# Mutating a minibinder against a DUF1311 protein

The target is a DUF1311 domain-containing protein from Campylobacterota.

Target sequence: MKKFLLLAIVSLAFADMKTSQIVAIDAIIQTYKSRLACLENNEANFCIDKFPLDQRSDTLAKTFAMSFPKAFYASKLQRDIKILEKQKLCFGRAVSEIEAKKCFNQF

Starting binder: DEELQRKLNKIKERMEKKQAKLQKRLDKASEDESREEIQKEMFKVRSEAFNEGEETVDEAYDN

Predicted structure:
């Protein structure tokens, strides 16, 4: 009886961890897609401000986007979206913490 | 966050220096294959700088 409760608790914690990672990845993907659409008619700084992630991540994006052509930032967003989509699928397939940990560093 | 901005500016400056050298090579290149290879390197250098910047942000979160 205690072993079944312990196993159930561990299984729920792992499922919550996977769900939390997938939700976080999806949020970033949606922000990047919104920035991509925004870049068609706007400069990078405006699009970052309109569709923010967080202060430190956005400081990074603004620091580099001011020095680069808009087309480069758009290409980076497209590439990062593809990587994030692969990472999301990796978490979806993972059945253990060891497999899930590989998803952080595989891409 | 002044320390984060300082670190990111250093990464940007190193990357811009590499870009300037690659731009000079691109300006001198005459063959389409050579130009494409230089442009791929320029993209790679920019991507590596972004990746280094992302690592710097992650370190800031750990503190």
């Amino acid at each position: 009886m205690k072993k079944f409760l312990l196993l159930a608790i561990v299984s729920l914690a792992f499922a919550d961890m996977k769900t939390s990672q997938i939700v976080a990845i999806d949020a970033i993907i949606q922000t990047y897609k919104s920035r991509l659409a925004c870049l068609e008619n706007n400069e990078a700084n405006f699009c970052i401000d309109k569709f923010p992630l967080d202060q430190r991540s956005d400081t990074l994006a603004k620091t580099f986007a001011m020095s680069f052509p808009k087309a480069f930032y758009a290409s980076k967003l497209q590439r990062d979206i593809k990587i994030l989509e692969k990472q999301k699928l990796c978490f979806g397939r993972a059945v253990s913490e060891i497999e899930a940990k590989k998803c952080f560093n595989q891409f | 966050d002044e320390e984060l901005q300082r670190k990111l500016n250093k990464i940007k400056e190193r990357m811009e220096k590499k870009q300037a050298k690659l731009q000079k090579r691109l300006d001198k290149a005459s063959e389409d294959e050579s130009r494409e290879e230089i442009q791929k390197e320029m993209f790679k250098v920019r991507s590596e700088a972004f990746n280094e910047g992302e690592e710097t942000v992650d370190e800031a979160y750990d503190n």

Every structure and binding outcome here is a prediction from a modeled interface, not a measurement.

## Design 1: Q5G

Q: If the Q5G variant were built, would it outbind the template, our best design so far and for now the starting binder?

A: Probably not; it is predicted to fall short. Q5, in the binder's first helix, hydrogen-bonds to target T63. Glycine cannot supply that side-chain bond and tends to loosen helices. Either effect could contribute, but the variant has no reliable pose to inspect.

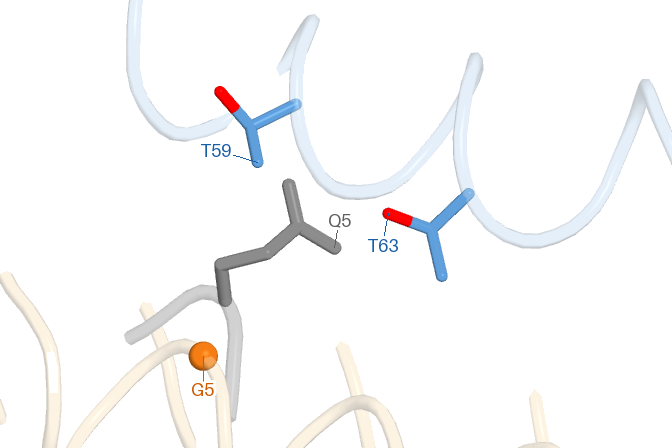
Q5G laid onto the template's pose near target T59 and T63, with the old side chain gray, the new residue orange and the target blue. Each close-up shows one of several predicted models, with close polar atoms joined by dashes; the description keeps to bonds found in a majority of the models.

## Design 2: F50W

Q: Does the F50W variant bind less or more avidly than the template?

A: More avidly, by prediction. F50, in the second helix, rests against target L60, F64, F68 and K76. Tryptophan keeps these neighbors and also reaches A61, F72 and Y73, so its larger ring seems to fill this mostly hydrophobic pocket more completely. F50W joins the template.

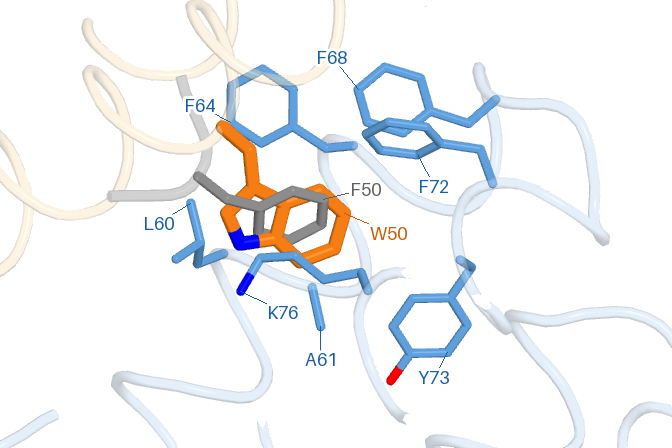
F50W among target L60, A61, F64, F68, F72, Y73 and K76.

## Design 3: A29S

Q: Does A29S improve binding?

A: No, it is predicted to be roughly neutral. Position 29 lies in a binder loop, where neither alanine nor serine makes lasting contact with the target, so the added hydroxyl presumably has little to offer. The template keeps alanine.

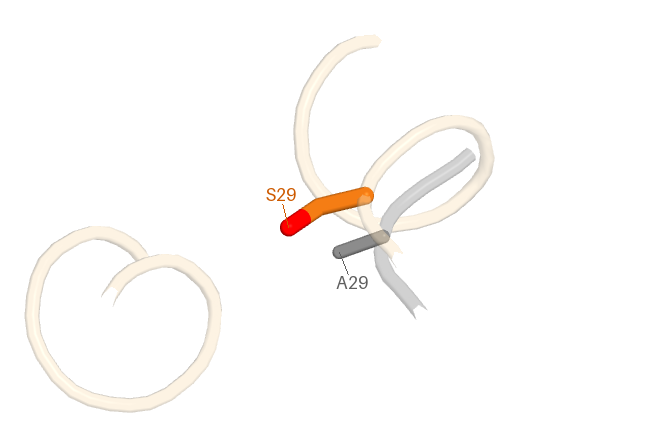
A29S, with no target residue near enough to draw.

## Design 4: V57W

Q: In which direction does V57W move binding?

A: Neither way appreciably, in the model. V57, in the second helix, lies against target R56 and L60. Tryptophan keeps R56 but exchanges L60 for Q55 and T59. Meanwhile, binder L8 loses target T59 and T63, and binder E54 loses its salt bridge to target K76. Gains and losses may cancel, and valine stays.

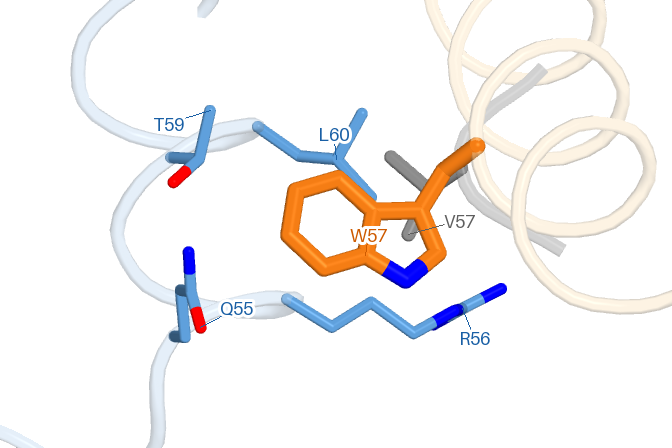
V57W beside target Q55, R56, T59 and L60.

## Design 5: G53A

Q: Is G53A tolerated without loss of affinity?

A: No, predicted affinity drops. G53, in the second helix, only grazes target L60 and F64, whereas alanine presses against them. Added hydrophobic contact usually helps, but here the helix may sit too close to leave room for a methyl group. Glycine stays.

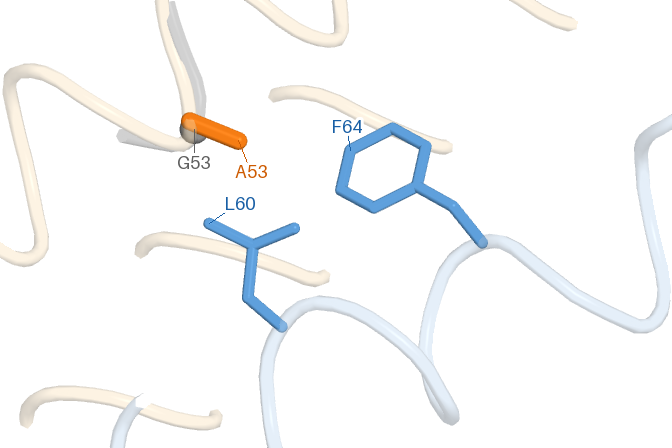
G53A facing target L60 and F64.

## Design 6: R46T

Q: Where does the R46T variant land relative to the template?

A: Above it in predicted binding. R46, in the second helix, lies along target F68, P69 and F72; threonine keeps the phenylalanines. Elsewhere, binder M15 gains target S67, binder A49 gains target F64, and binder D62 forms a salt bridge with target R56. Binder V57 leaves target L60, while binder E54 moves away from the like charge of target D80.

Removing a long, charged side chain from a nonpolar patch may let the whole binder settle better. R46T is carried forward.

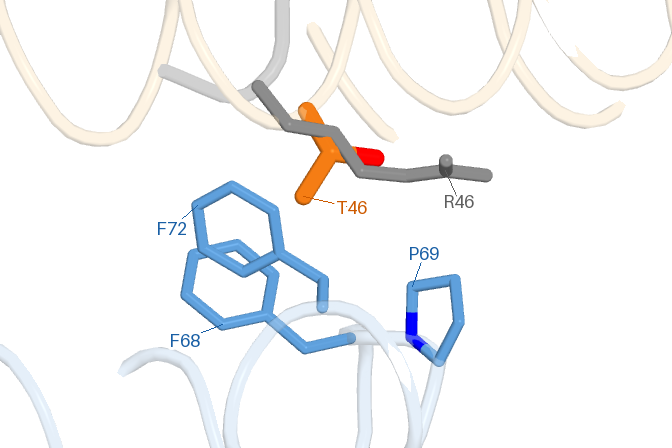
R46T beside target F68, P69 and F72.

## Design 7: E54Q

Q: Would an E54Q variant beat the template at binding the target?

A: Most likely yes, according to the prediction. E54, in the second helix, contacts target L60 and forms a salt bridge with target K76. Glutamine gives up the bridge and only brushes L60, and binder L8 loses target T59. These losses do not explain the gain, though a neutral amide may be cheaper to shield from water than a charge. The template takes on E54Q.

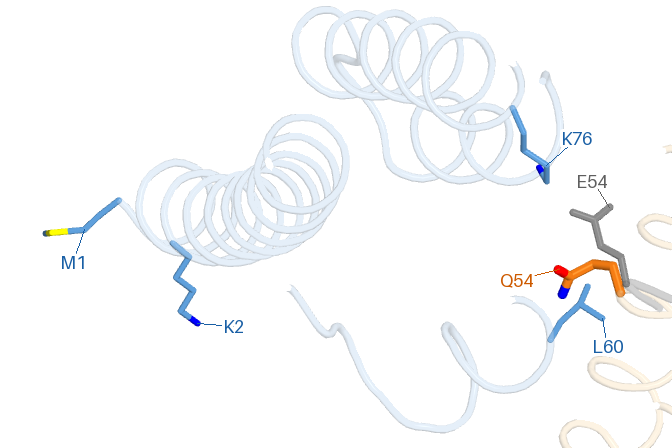
E54Q with target M1, K2, L60 and K76.

## Design 8: D62N

Q: Is the D62N variant a more or less avid binder than the template?

A: Far less avid, the model predicts. D62, near the end of the second helix, pairs with the positive charge of target R56. Asparagine is similar in size but neutral, and holds no persistent target contact, which suggests that the charge is what matters. Aspartate stays.

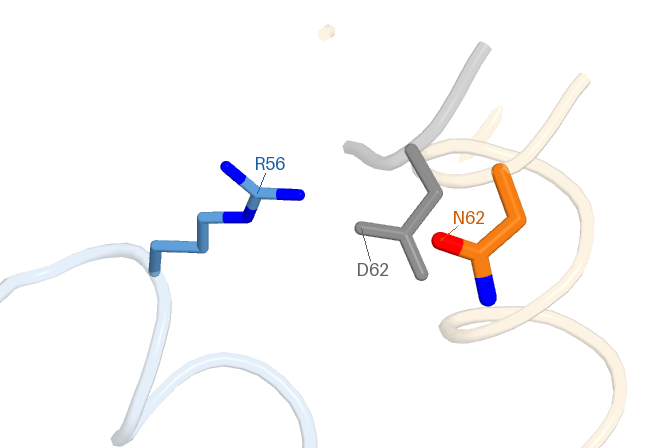
D62N near target R56.

## Design 9: Q5H

Q: Does Q5H strengthen binding?

A: No, it weakens predicted binding. The hydrogen bond from binder Q5 to target T63 disappears, and histidine merely skims T59 and T63. Its rigid ring may be unable to place a polar atom where glutamine does. Glycine also lacks this bond, so the results agree, and Q5 remains.

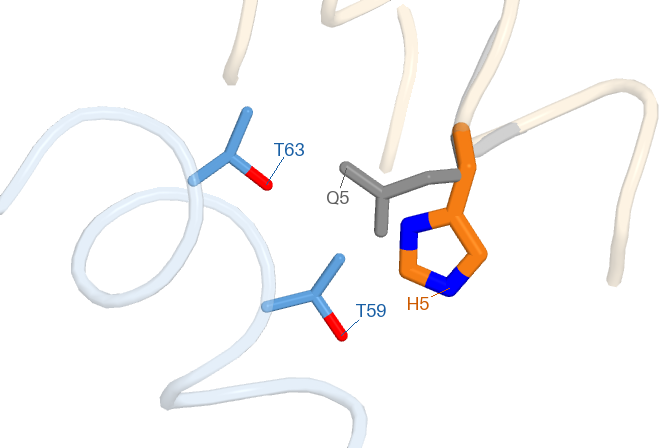
Q5H beside target T59 and T63.

## Design 10: F43E

Q: Which way does binding shift with F43E?

A: Sharply downward, by prediction. F43, in the second helix, rests on target F72, which glutamate hardly reaches. Binder M15 also loses target S67, although binder L8 regains target T59. A carboxylate is probably a poor substitute for a ring against this aromatic surface. The template is unchanged.

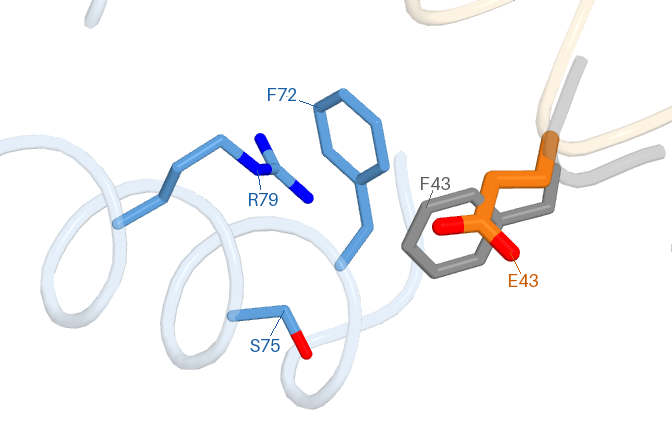
F43E near target F72, S75 and R79.

## Design 11: L8F

Q: Can the binder take L8F and keep its affinity?

A: No, much of the predicted affinity is lost. L8, in the first helix, fits against target L60. Phenylalanine is also hydrophobic, but bulkier and flatter, and may not fit between the helices and the target. With no trustworthy pose for the variant, that remains a guess. Leucine stays.

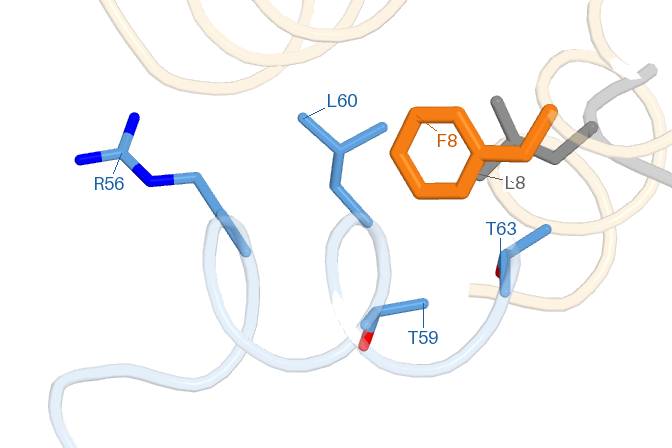
L8F near target R56, T59, L60 and T63.

## Design 12: Y61N

Q: How does the Y61N variant rank against the template?

A: Below it in predicted binding. Y61, in the second helix, lies against target R56; asparagine hydrogen-bonds to R56 instead. Binder D1 and L4 also pick up R56, and binder L8 reaches target T59. However, binder K12 and M15 lose their packing on target S67, and binder A49 leaves target F64. The new contacts apparently cannot repay these losses and that of the ring. Tyrosine stays.

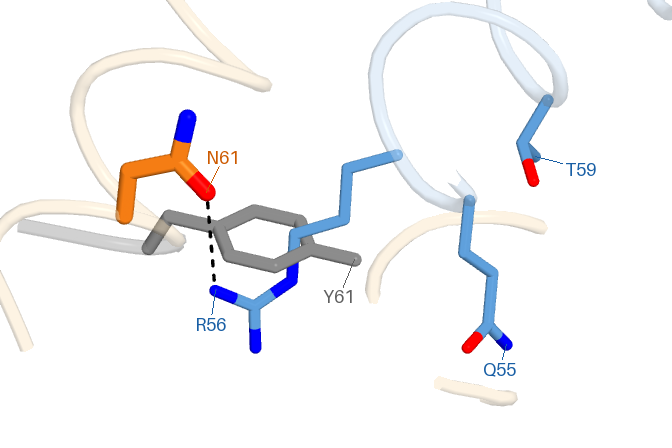
Y61N beside target Q55, R56 and T59.

## Design 13: F43D

Q: If built, would the F43D variant outdo the template?

A: Probably not; it is predicted to fall far short, and the model cannot place it on the target with confidence. Like glutamate, aspartate likely forfeits the aromatic contact between binder F43 and target F72 while adding an ill-suited charge. F43 is retained.

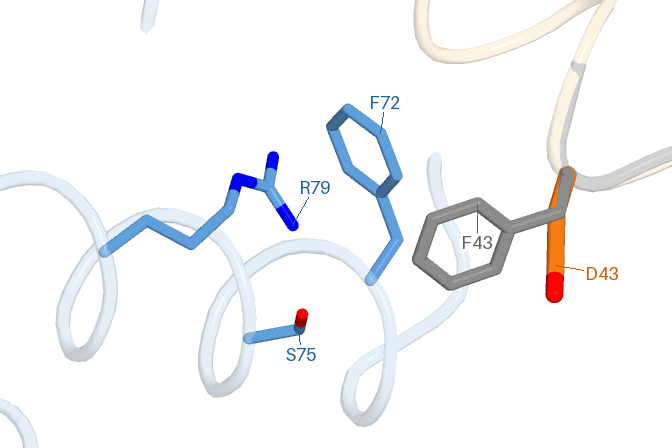
F43D laid onto the template's pose near target F72, S75 and R79.

## Design 14: D58E

Q: Does D58E make binding less or more avid?

A: Much less avid, as modeled. D58, in the second helix, forms a salt bridge with target R56. Glutamate has the same charge but is a methylene longer, and finds no stable partner on the target. Binder D62 loses its bridge to R56 too, and binder M15 leaves target F64. This site seems to need precise reach as well as charge, so D58 stays.

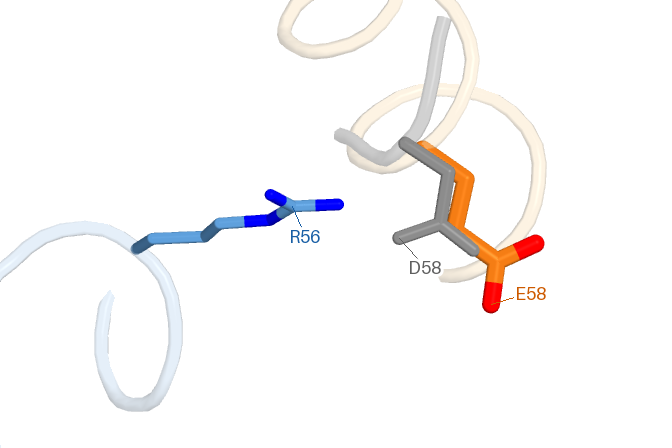
D58E near target R56.

## Design 15: W50V

Q: Does W50V help binding?

A: No, predicted binding becomes far worse, and no dependable pose emerges. Binder W50 spans target L60, A61, F68, F72, Y73 and K76, and valine would probably leave much of that pocket empty. Together with tryptophan's advantage over phenylalanine, this points to a need for a large side chain. W50 remains.

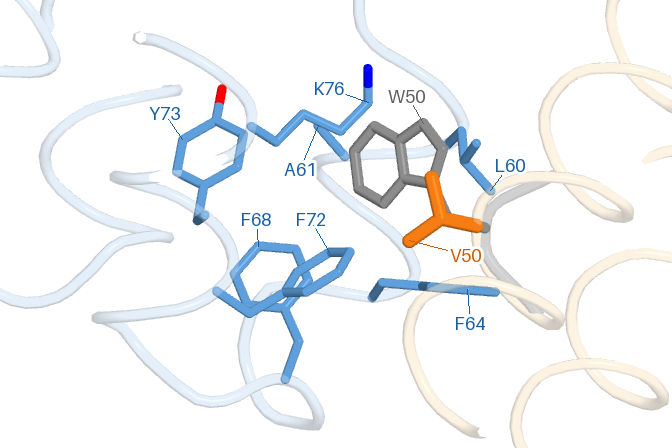
W50V laid onto the template's pose among target L60, A61, F64, F68, F72, Y73 and K76.

## Design 16: K12R

Q: In which direction, if any, does K12R change binding?

A: Downward, in the prediction. K12, in the first helix, lies across target T63, F64 and S67. Arginine keeps the charge and the contacts with F64 and S67, but loses T63. Lysine's slimmer chain may suit this uncharged surface better, and the template keeps it.

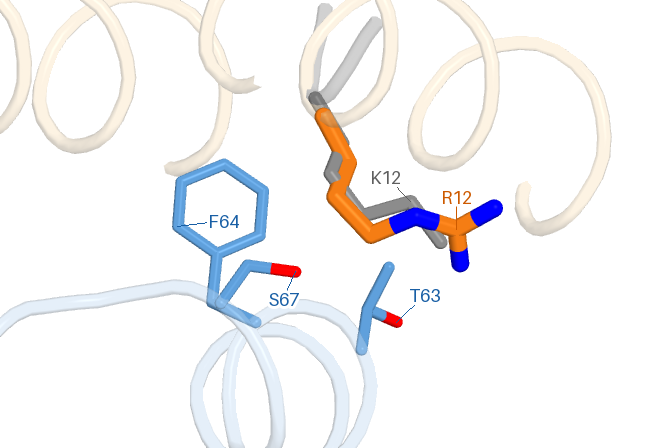
K12R against target T63, F64 and S67.

## Design 17: Y61M

Q: Is affinity preserved with Y61M?

A: No, the predicted loss is large. Methionine still lies against target R56, but binder D58 and D62 lose their salt bridges to it. New contacts from binder L8 to target T59 and T63, and from binder W50 to target F64, do not compensate. Tyrosine's ring may help position R56, a job that neither methionine nor asparagine seems to do as well. Y61 stays.

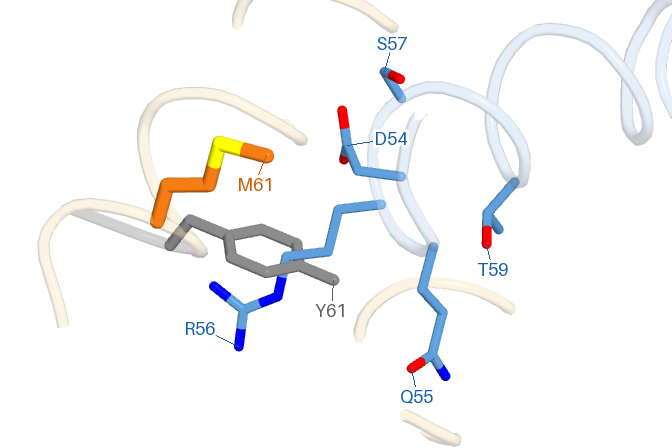
Y61M with target D54, Q55, R56, S57 and T59.

## What this target wants

The best design carries R46T, F50W and E54Q. It is predicted to bind far better than the starting binder, with a confidently modeled interface.

Final binder: DEELQRKLNKIKERMEKKQAKLQKRLDKASEDESREEIQKEMFKVTSEAWNEGQETVDEAYDN

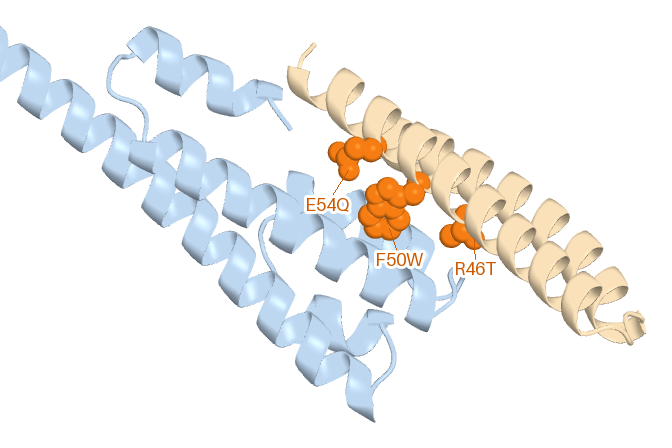
The final complex, with the target pale blue, the binder pale orange and the side chains that differ from the start as orange spheres.

The predictions favor a large aromatic at binder position 50, tryptophan above all, in the pocket lined by target L60, A61, F68, F72, Y73 and K76. Nearby, they favor phenylalanine at 43 against target F72, threonine over arginine at 46, glycine over alanine at 53, and glutamine over glutamate at 54. Around target R56, they favor aspartates at binder positions 58 and 62 with tyrosine at 61.

In the first helix, the preferred residues are Q5 for its hydrogen bond to target T63, L8 against target L60, and K12 across target T63, F64 and S67. Binder I11, M15, E16, S47 and A49 also contribute contacts but are untested.

The predictions argue against acids at binder position 43, a small side chain at 50, and extra bulk at 8 or 53. They also warn against disturbing the residues around target R56, where even conservative mutations are costly.